The target is a nuclease domain-containing protein from Dyella.

Target sequence: MKRSTPIARTAMKRSSRPKMTPARKAAAGEDCTLNVAGVCNYNAETVILAHFRWLGDCGGSMKPTDLQAAYGCSECNRWTDSPTPAERNATYESDRNFYALRAMVRTQLRMVAKGIIQVKGVAA

Starting minibinder sequence: RKIKISLELKGDSLDEESKLTIKNSFKSYEEVANLAPNMDEEEIESFLEEYLEKLGFKESDYTLTIEYEN

Predicted starting complex, target first:
């Protein structure tokens, strides 16, 4: 119960709060695009724009880009970030990159459909 | 080995913001592909061609090249 609690009204308490970009706002209610086999919970309520932290900053000095990210449910996001020992099997690194590439494409196409990403002039 | 993904867009009607958006997307795809060098070239190409086709590009609107360096 947070009628007049300062937390809801003072979201400024720590400036580390992520900025809600249109891409991040649009994640609410989307289906997971990672769909990791045996991991995905298929719960759209948990979907966020999950950034791929294992890619690091090797090309990202210009921006914290929403392009190296995908709409991922809580379990798929956990799997990409903090897999269990059993999940960290011999193919884990390769699988993670496969799922990430697929999910980035799916997510960006959804962003185009929603008007978040605009590509103009595709007229042959 | 290192993968280089080159995209040449052949249309004149694409505005500069759209060109930058596509360029940044493909830079991101190249970066992911290089972290998994055992990914099949054909799989990578298929994902990227589907992306362009769903954006509205026809095969005649672009040249997509995937190369290995060193």
């Amino acid at each position: 119960m947070k009628r007049s609690t300062p937390i809801a009204r003072t979201a400024m308490k720590r400036s580390s709060r992520p900025k809600m970009t249109p891409a991040r706002k649009a994640a609410a209610g989307e289906d997971c695009t990672l769909n990791v086999a045996g991991v995905c919970n298929y719960n759209a309520e948990t979907v966020i724009l999950a950034h791929f932290r294992w890619l690091g900053d090797c090309g990202g000095s210009m921006k914290p880009t929403d392009l190296q990210a995908a709409y991922g449910c809580s379990e798929c996001n956990r799997w990409t970030d903090s897999p269990t020992p059993a999940e960290r099997n011999a193919t884990y690194e390769s699988d993670r990159n496969f799922y990430a590439l697929r999910a980035m494409v799916r997510t960006q196409l959804r962003m185009v459909a929603k008007g978040i990403i605009q590509v103009k002039g595709v007229a042959a | 080995r290192k993968i280089k993904i080159s995209l040449e867009l052949k249309g004149d009607s694409l505005d500069e913001e759209s060109k930058l958006t596509i360029k940044n997307s493909f830079k991101s795809y190249e970066e992911v592909a290089n972290l998994a060098p055992n990914m099949d070239e054909e799989e990578i190409e298929s994902f990227l061609e589907e992306y362009l086709e769903k954006l509205g590009f026809k095969e005649s609107d672009y040249t997509l090249t995937i190369e290995y360096e060193n």

All structures and outcomes here are computed, and none has been measured experimentally.

## Round 1

Would L35Q be worth keeping in the starting binder?

Prediction: No, modelled binding declines. Binder L35, in helix 1, hydrogen-bonds through its backbone to target N97. Glutamine could do likewise, and the variant has no reliable pose to explain the decline. The starting design remains the template, the best design so far, on which each round builds.

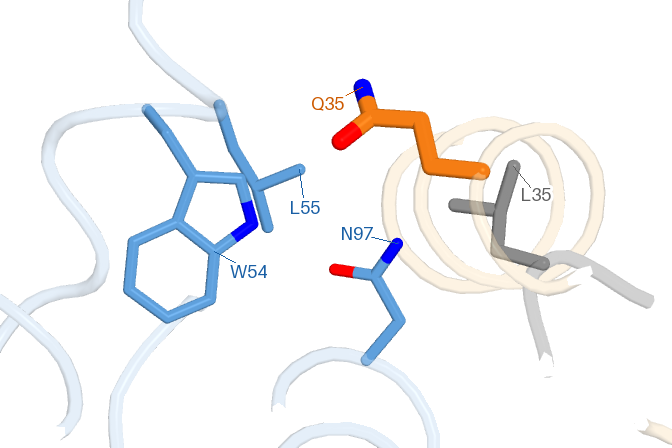
L35Q beside target W54, L55 and N97, with the old side chain gray, the new one orange and target residues blue. Only one of the repeated predictions is pictured each time, with dashes for its possible hydrogen bonds; a bond that most other predictions lack is treated as absent in the text.

## Round 2

Is Y29E/Y51F affinity-enhancing, affinity-reducing or neutral?

Prediction: Affinity-reducing, so the template stands. Binder Y29 lies against target L101, M104, V105 and Q108, while binder Y51 meets V105 and L109. The variant cannot be placed confidently. A charge on this largely nonpolar patch is plausibly costly, but neither replacement is tested alone.

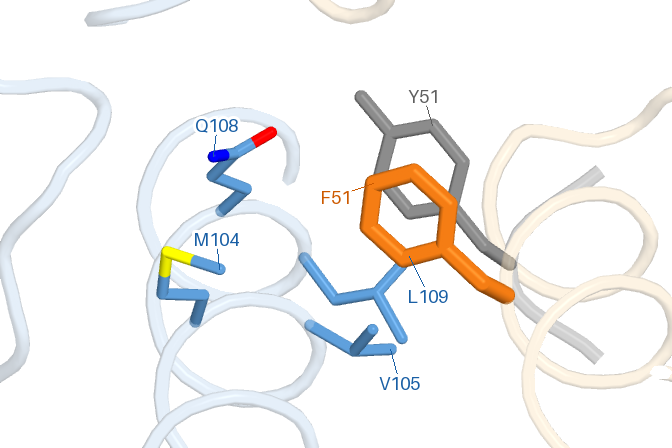
Y51F, overlaid on the earlier pose, with target M104, V105, Q108 and L109.

## Round 3

What does Y51D/D61S do to affinity?

Prediction: It lowers it, and both replacements are dropped. Binder Y51, in helix 2, covers target V105 and L109, whereas the binder's loop residue D61 has no lasting contact. Aspartate probably suits that greasy surface poorly, though the paired change and an uncertain pose leave the cause open.

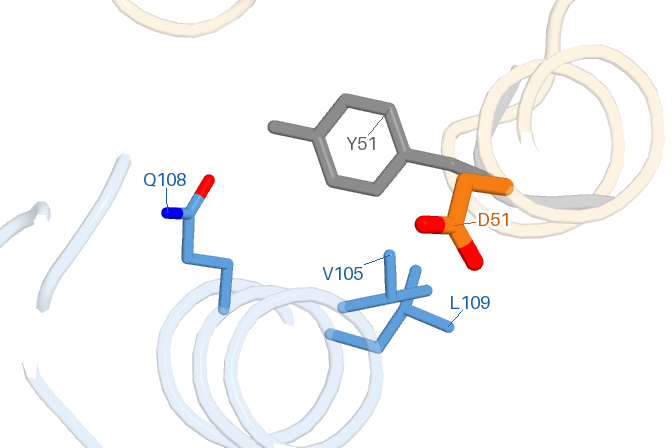
Y51D, overlaid on the earlier pose, with target V105, Q108 and L109.

## Round 4

If L35F/F57W were adopted, would it be worth keeping?

Prediction: No, computed binding declines. In the template, L35 bonds through its backbone to target N97, and F57 rests on target V122. Either larger side chain might crowd its site, but no dependable pose shows whether it does.

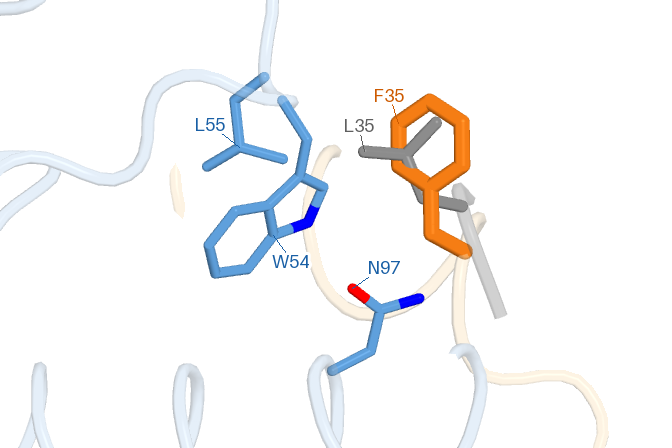
L35F beside target W54, L55 and N97.

## Round 5

Does Y29F enhance affinity, reduce it or leave it alone?

Prediction: It greatly enhances it. Binder F29 keeps the ring's contacts with target L101, M104, V105 and Q108 but gives up the hydrogen bond to Q108. Binder S28 now bonds to Q108, and binder T21 and N38 reach target I117 and S94, respectively. Removing the hydroxyl may let helix 1 settle more comfortably. Y29F enters the template.

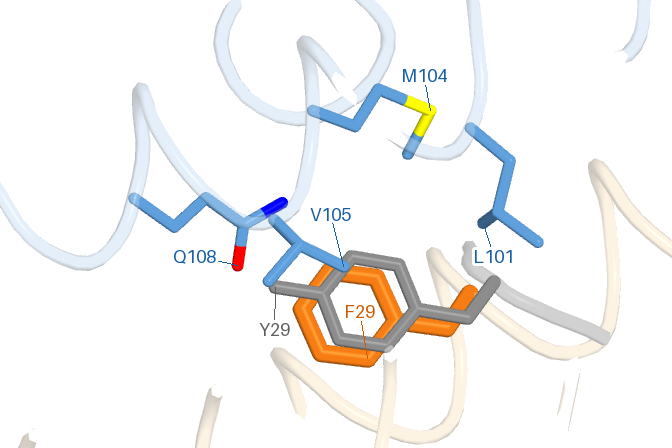
Y29F among target L101, M104, V105 and Q108.

## Round 6

What happens to affinity with V32E?

Prediction: It falls sharply, and the template keeps valine. Binder V32, in helix 1, sits among target L55, L101 and M104. The variant finds no convincing pose, probably because burying a carboxylate among these hydrophobic side chains is expensive.

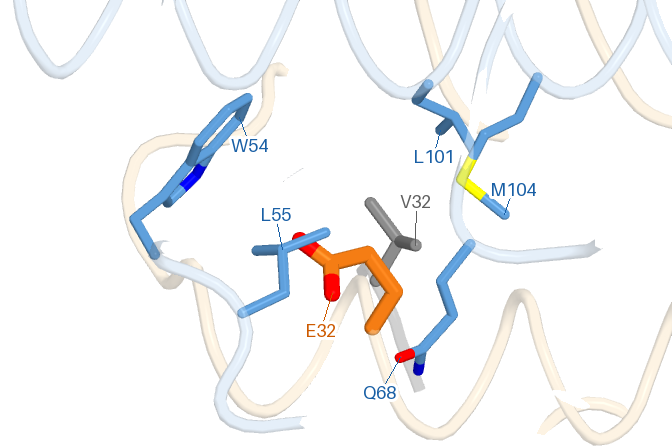
V32E, overlaid on the earlier pose, with target W54, L55, Q68, L101 and M104.

## Round 7

Would S13K be worth adopting for binding purposes?

Prediction: Not especially; modelled binding barely changes. The binder's loop residue S13 hydrogen-bonds to the backbone of target G121. Lysine only grazes target K120 and G121, and binder T21 loses target I117. Neither lost contact appears essential. Serine stays.

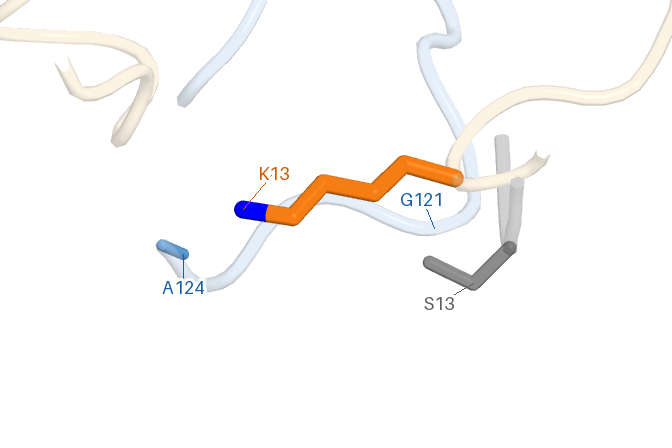
S13K near target G121 and A124.

## Round 8

How would you classify S13D: affinity-enhancing, affinity-reducing or neutral?

Prediction: Neutral, so the template is unchanged. Aspartate trades the hydrogen bond to target G121 for a glancing touch, and binder T21 again leaves target I117. Opposite charges fare alike, suggesting that charge here matters little in this template.

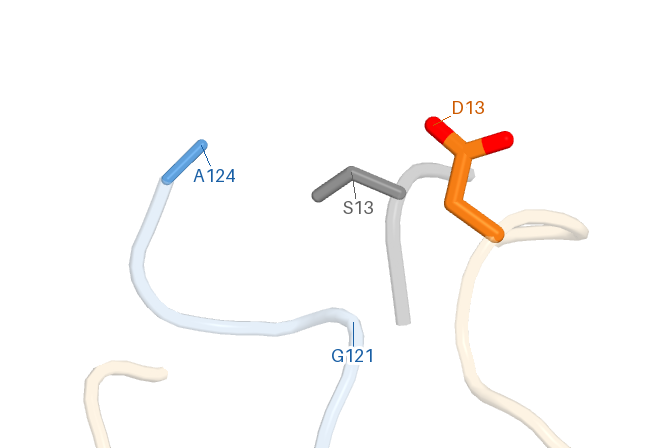
S13D near target G121 and A124.

## Round 9

What does V32F/K54E do to affinity for the target?

Prediction: It raises it. Where binder V32 met target L55, L101 and M104, F32 reaches F52, W54, L55, N97, A100 and L101. Binder position 54 touches target L109 with either charge. Elsewhere, binder S28 switches its hydrogen bond from target Q108 to Q68, and binder D15 gains a backbone bond to target K120. The ring plausibly fills a pocket that valine underfills, although its contribution is not isolated. Both replacements join the template.

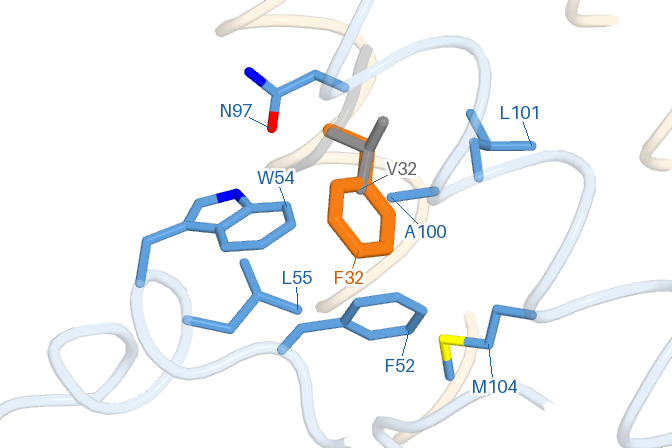
V32F, with the old binder overlaid on the new pose, among target F52, W54, L55, N97, A100, L101 and M104.

## Round 10

On this template, would S13K be worth keeping?

Prediction: No, expected binding declines. Lysine still touches target G121 but lacks serine's hydrogen bond to its backbone. That loss was tolerated in round 7, and the contacts do not explain the difference.

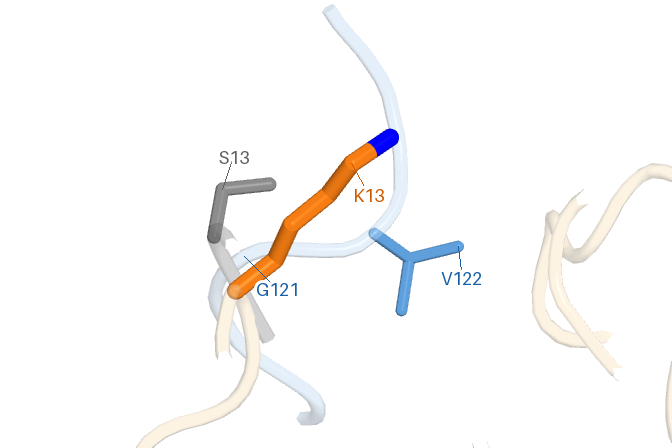
S13K near target G121 and V122.

## Round 11

Is S13N affinity-enhancing, affinity-reducing or neutral?

Prediction: Neutral, and serine is retained. Asparagine also touches target G121 without the hydrogen bond, while binder L55 gains contact with target V119. The missing bond alone therefore seems unlikely to account for lysine's result.

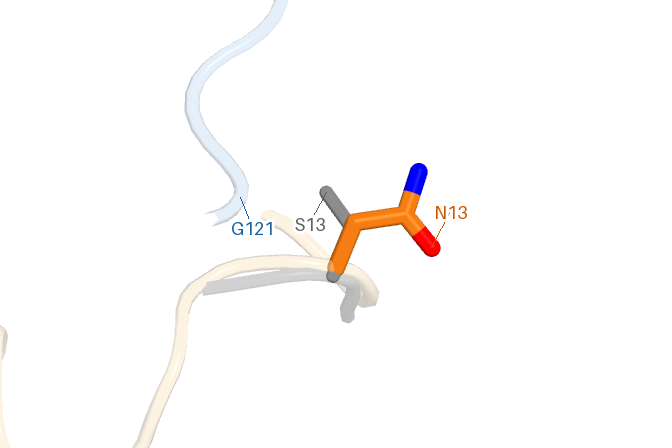
S13N beside target G121.

## Round 12

How does F29L affect affinity?

Prediction: It lowers it greatly, so F29 stays. The binder's ring spans target L101, M104 and V105, whereas leucine reaches only M104. Among other rearrangements, binder D15 loses its backbone bond to target K120. Hydrophobicity alone seems insufficient here without the ring's breadth.

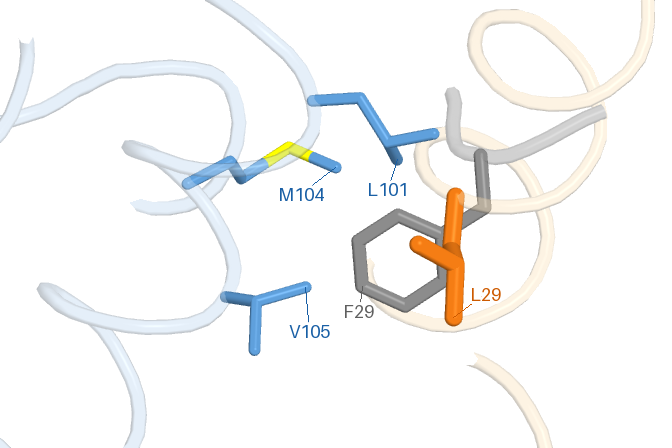
F29L against target L101, M104 and V105.

## Round 13

If L35K were adopted, would it be worth keeping?

Prediction: Yes, modelled binding improves. Binder position 35 leaves target N97 and lies against target L55, a contact that lysine's long hydrocarbon stem can supply. Farther away, binder D15 and E17 gain hydrogen bonds to target Q118, while bonds to target K120 and Q68 disappear. The benefit may thus be partly indirect. Glutamine and phenylalanine were tried on a different template, so they are not direct comparisons. L35K is carried forward.

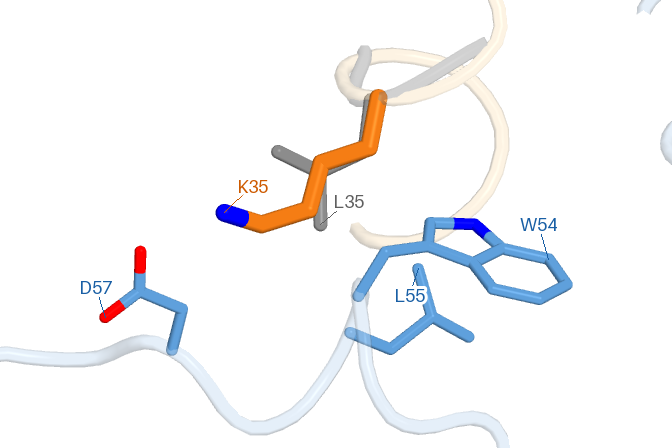
L35K, with the old binder overlaid on the new pose, beside target W54, L55 and D57.

## Round 14

Does F29M/M39Y count as affinity-enhancing, affinity-reducing or neutral?

Prediction: Strongly affinity-reducing, and the template stands. Binder M29 keeps target M104 and V105 but exchanges Q108 for L101. In the binder's loop, Y39 meets target F98 instead of N97 and L101. The binder shifts, and D15 and E17 lose their bonds to target Q118. Either replacement could be responsible.

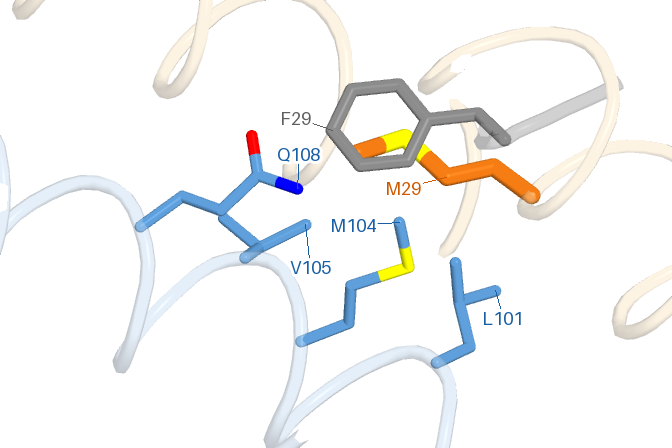
F29M among target L101, M104, V105 and Q108.

## Round 15

What does E31G/E43L do to affinity?

Prediction: It lowers it, and neither replacement is kept. Before and after, binder position 31 brushes target Q68 and position 43 touches target F98. Yet binder D15 and E17 lose their bonds to target Q118. Glycine may loosen helix 1, but the local contacts offer no explanation.

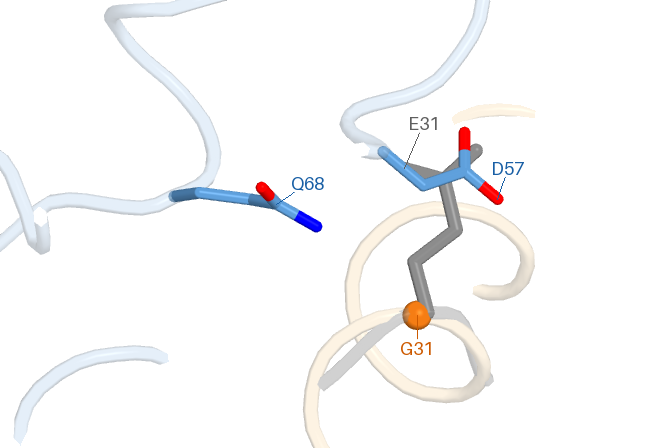
E31G near target D57 and Q68.

## Round 16

Would S28G/G56D be worth adopting?

Prediction: No, computed binding declines steeply. Binder S28 touches target L67 and hydrogen-bonds to Q108, while binder G56 skims target V122 and A123. The variant's placement is uncertain. Losing serine's hydroxyl, weakening the helix or straining the loop at position 56 could each contribute.

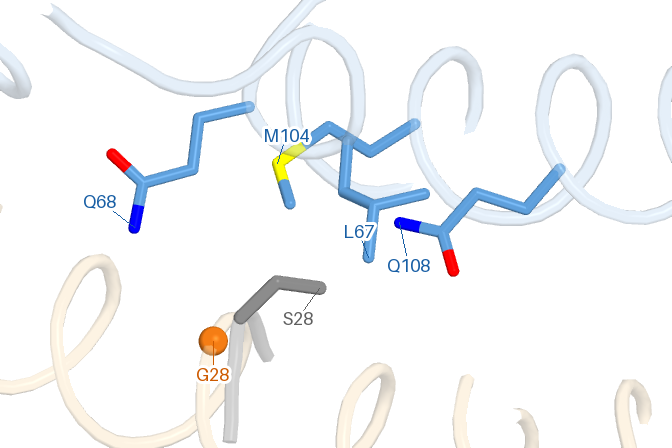
S28G, overlaid on the earlier pose, with target L67, Q68, M104 and Q108.

## Round 17

Is F32Y affinity-enhancing, affinity-reducing or neutral?

Prediction: Strongly affinity-reducing, so phenylalanine remains. Binder F32 nestles among target F52, L55, N97, A100, L101 and M104, and tyrosine yields no trustworthy pose. Together with V32E, this suggests a pocket that tolerates polar groups poorly, though it may also lack room for the hydroxyl.

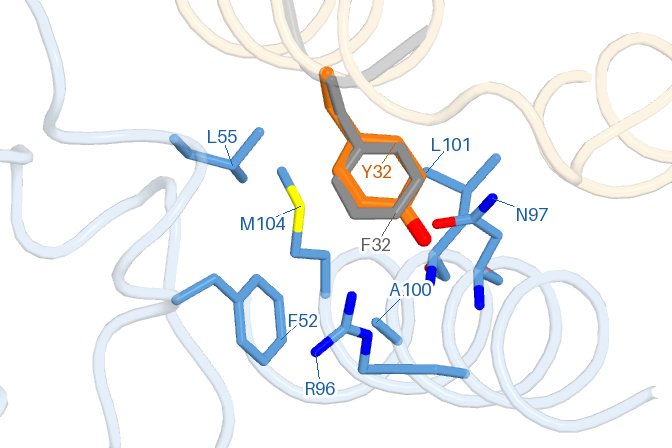
F32Y, overlaid on the earlier pose, with target F52, L55, R96, N97, A100, L101 and M104.

## Round 18

What happens to affinity with F57Y?

Prediction: It drops sharply, and the template keeps F57. This binder loop residue rests on target V122, whereas tyrosine holds no persistent contact. The binder shifts, losing its L14 contact with target G121 and its D15 and E17 bonds to target Q118. With the result for L35F/F57W, this hints that the site disfavors larger, more polar rings.

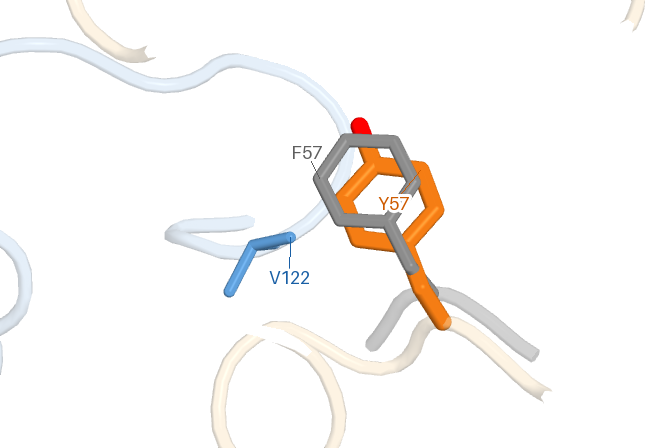
F57Y near target V122.

## The resulting design

The best design comes from round 13 and carries Y29F/V32F/L35K/K54E. It is predicted to bind far better than the start, with a confidently modelled interface.

Final sequence: RKIKISLELKGDSLDEESKLTIKNSFKSFEEFANKAPNMDEEEIESFLEEYLEELGFKESDYTLTIEYEN

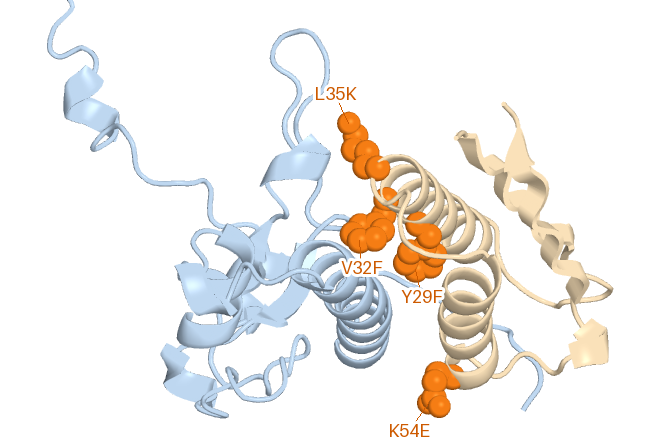
The whole final complex, with the target pale blue, the binder pale orange and side chains that differ from the start as orange spheres.

The predictions favor two phenylalanines on binder helix 1: F29 across target M104, V105 and Q108, and F32 in the pocket lined by target F52, L55, A100 and L101. They also favor lysine at binder position 35, against target L55, and phenylalanine at 57, against target V122. Binder Y51 on target V105 and L109, and binder S28 bonding to target Q108, look worth preserving, though both were changed only in pairs. Hydrogen bonds from binder D15 and E17 to target Q118 accompany the best design.

Binder position 13 is more forgiving, but nothing tried there improves on serine. The predictions argue against ring hydroxyls at binder positions 29, 32 and 57, against leucine at 29 and against glutamate at 32. More tentatively, they discourage acidic residues at 29 and 51 and glycine within helix 1.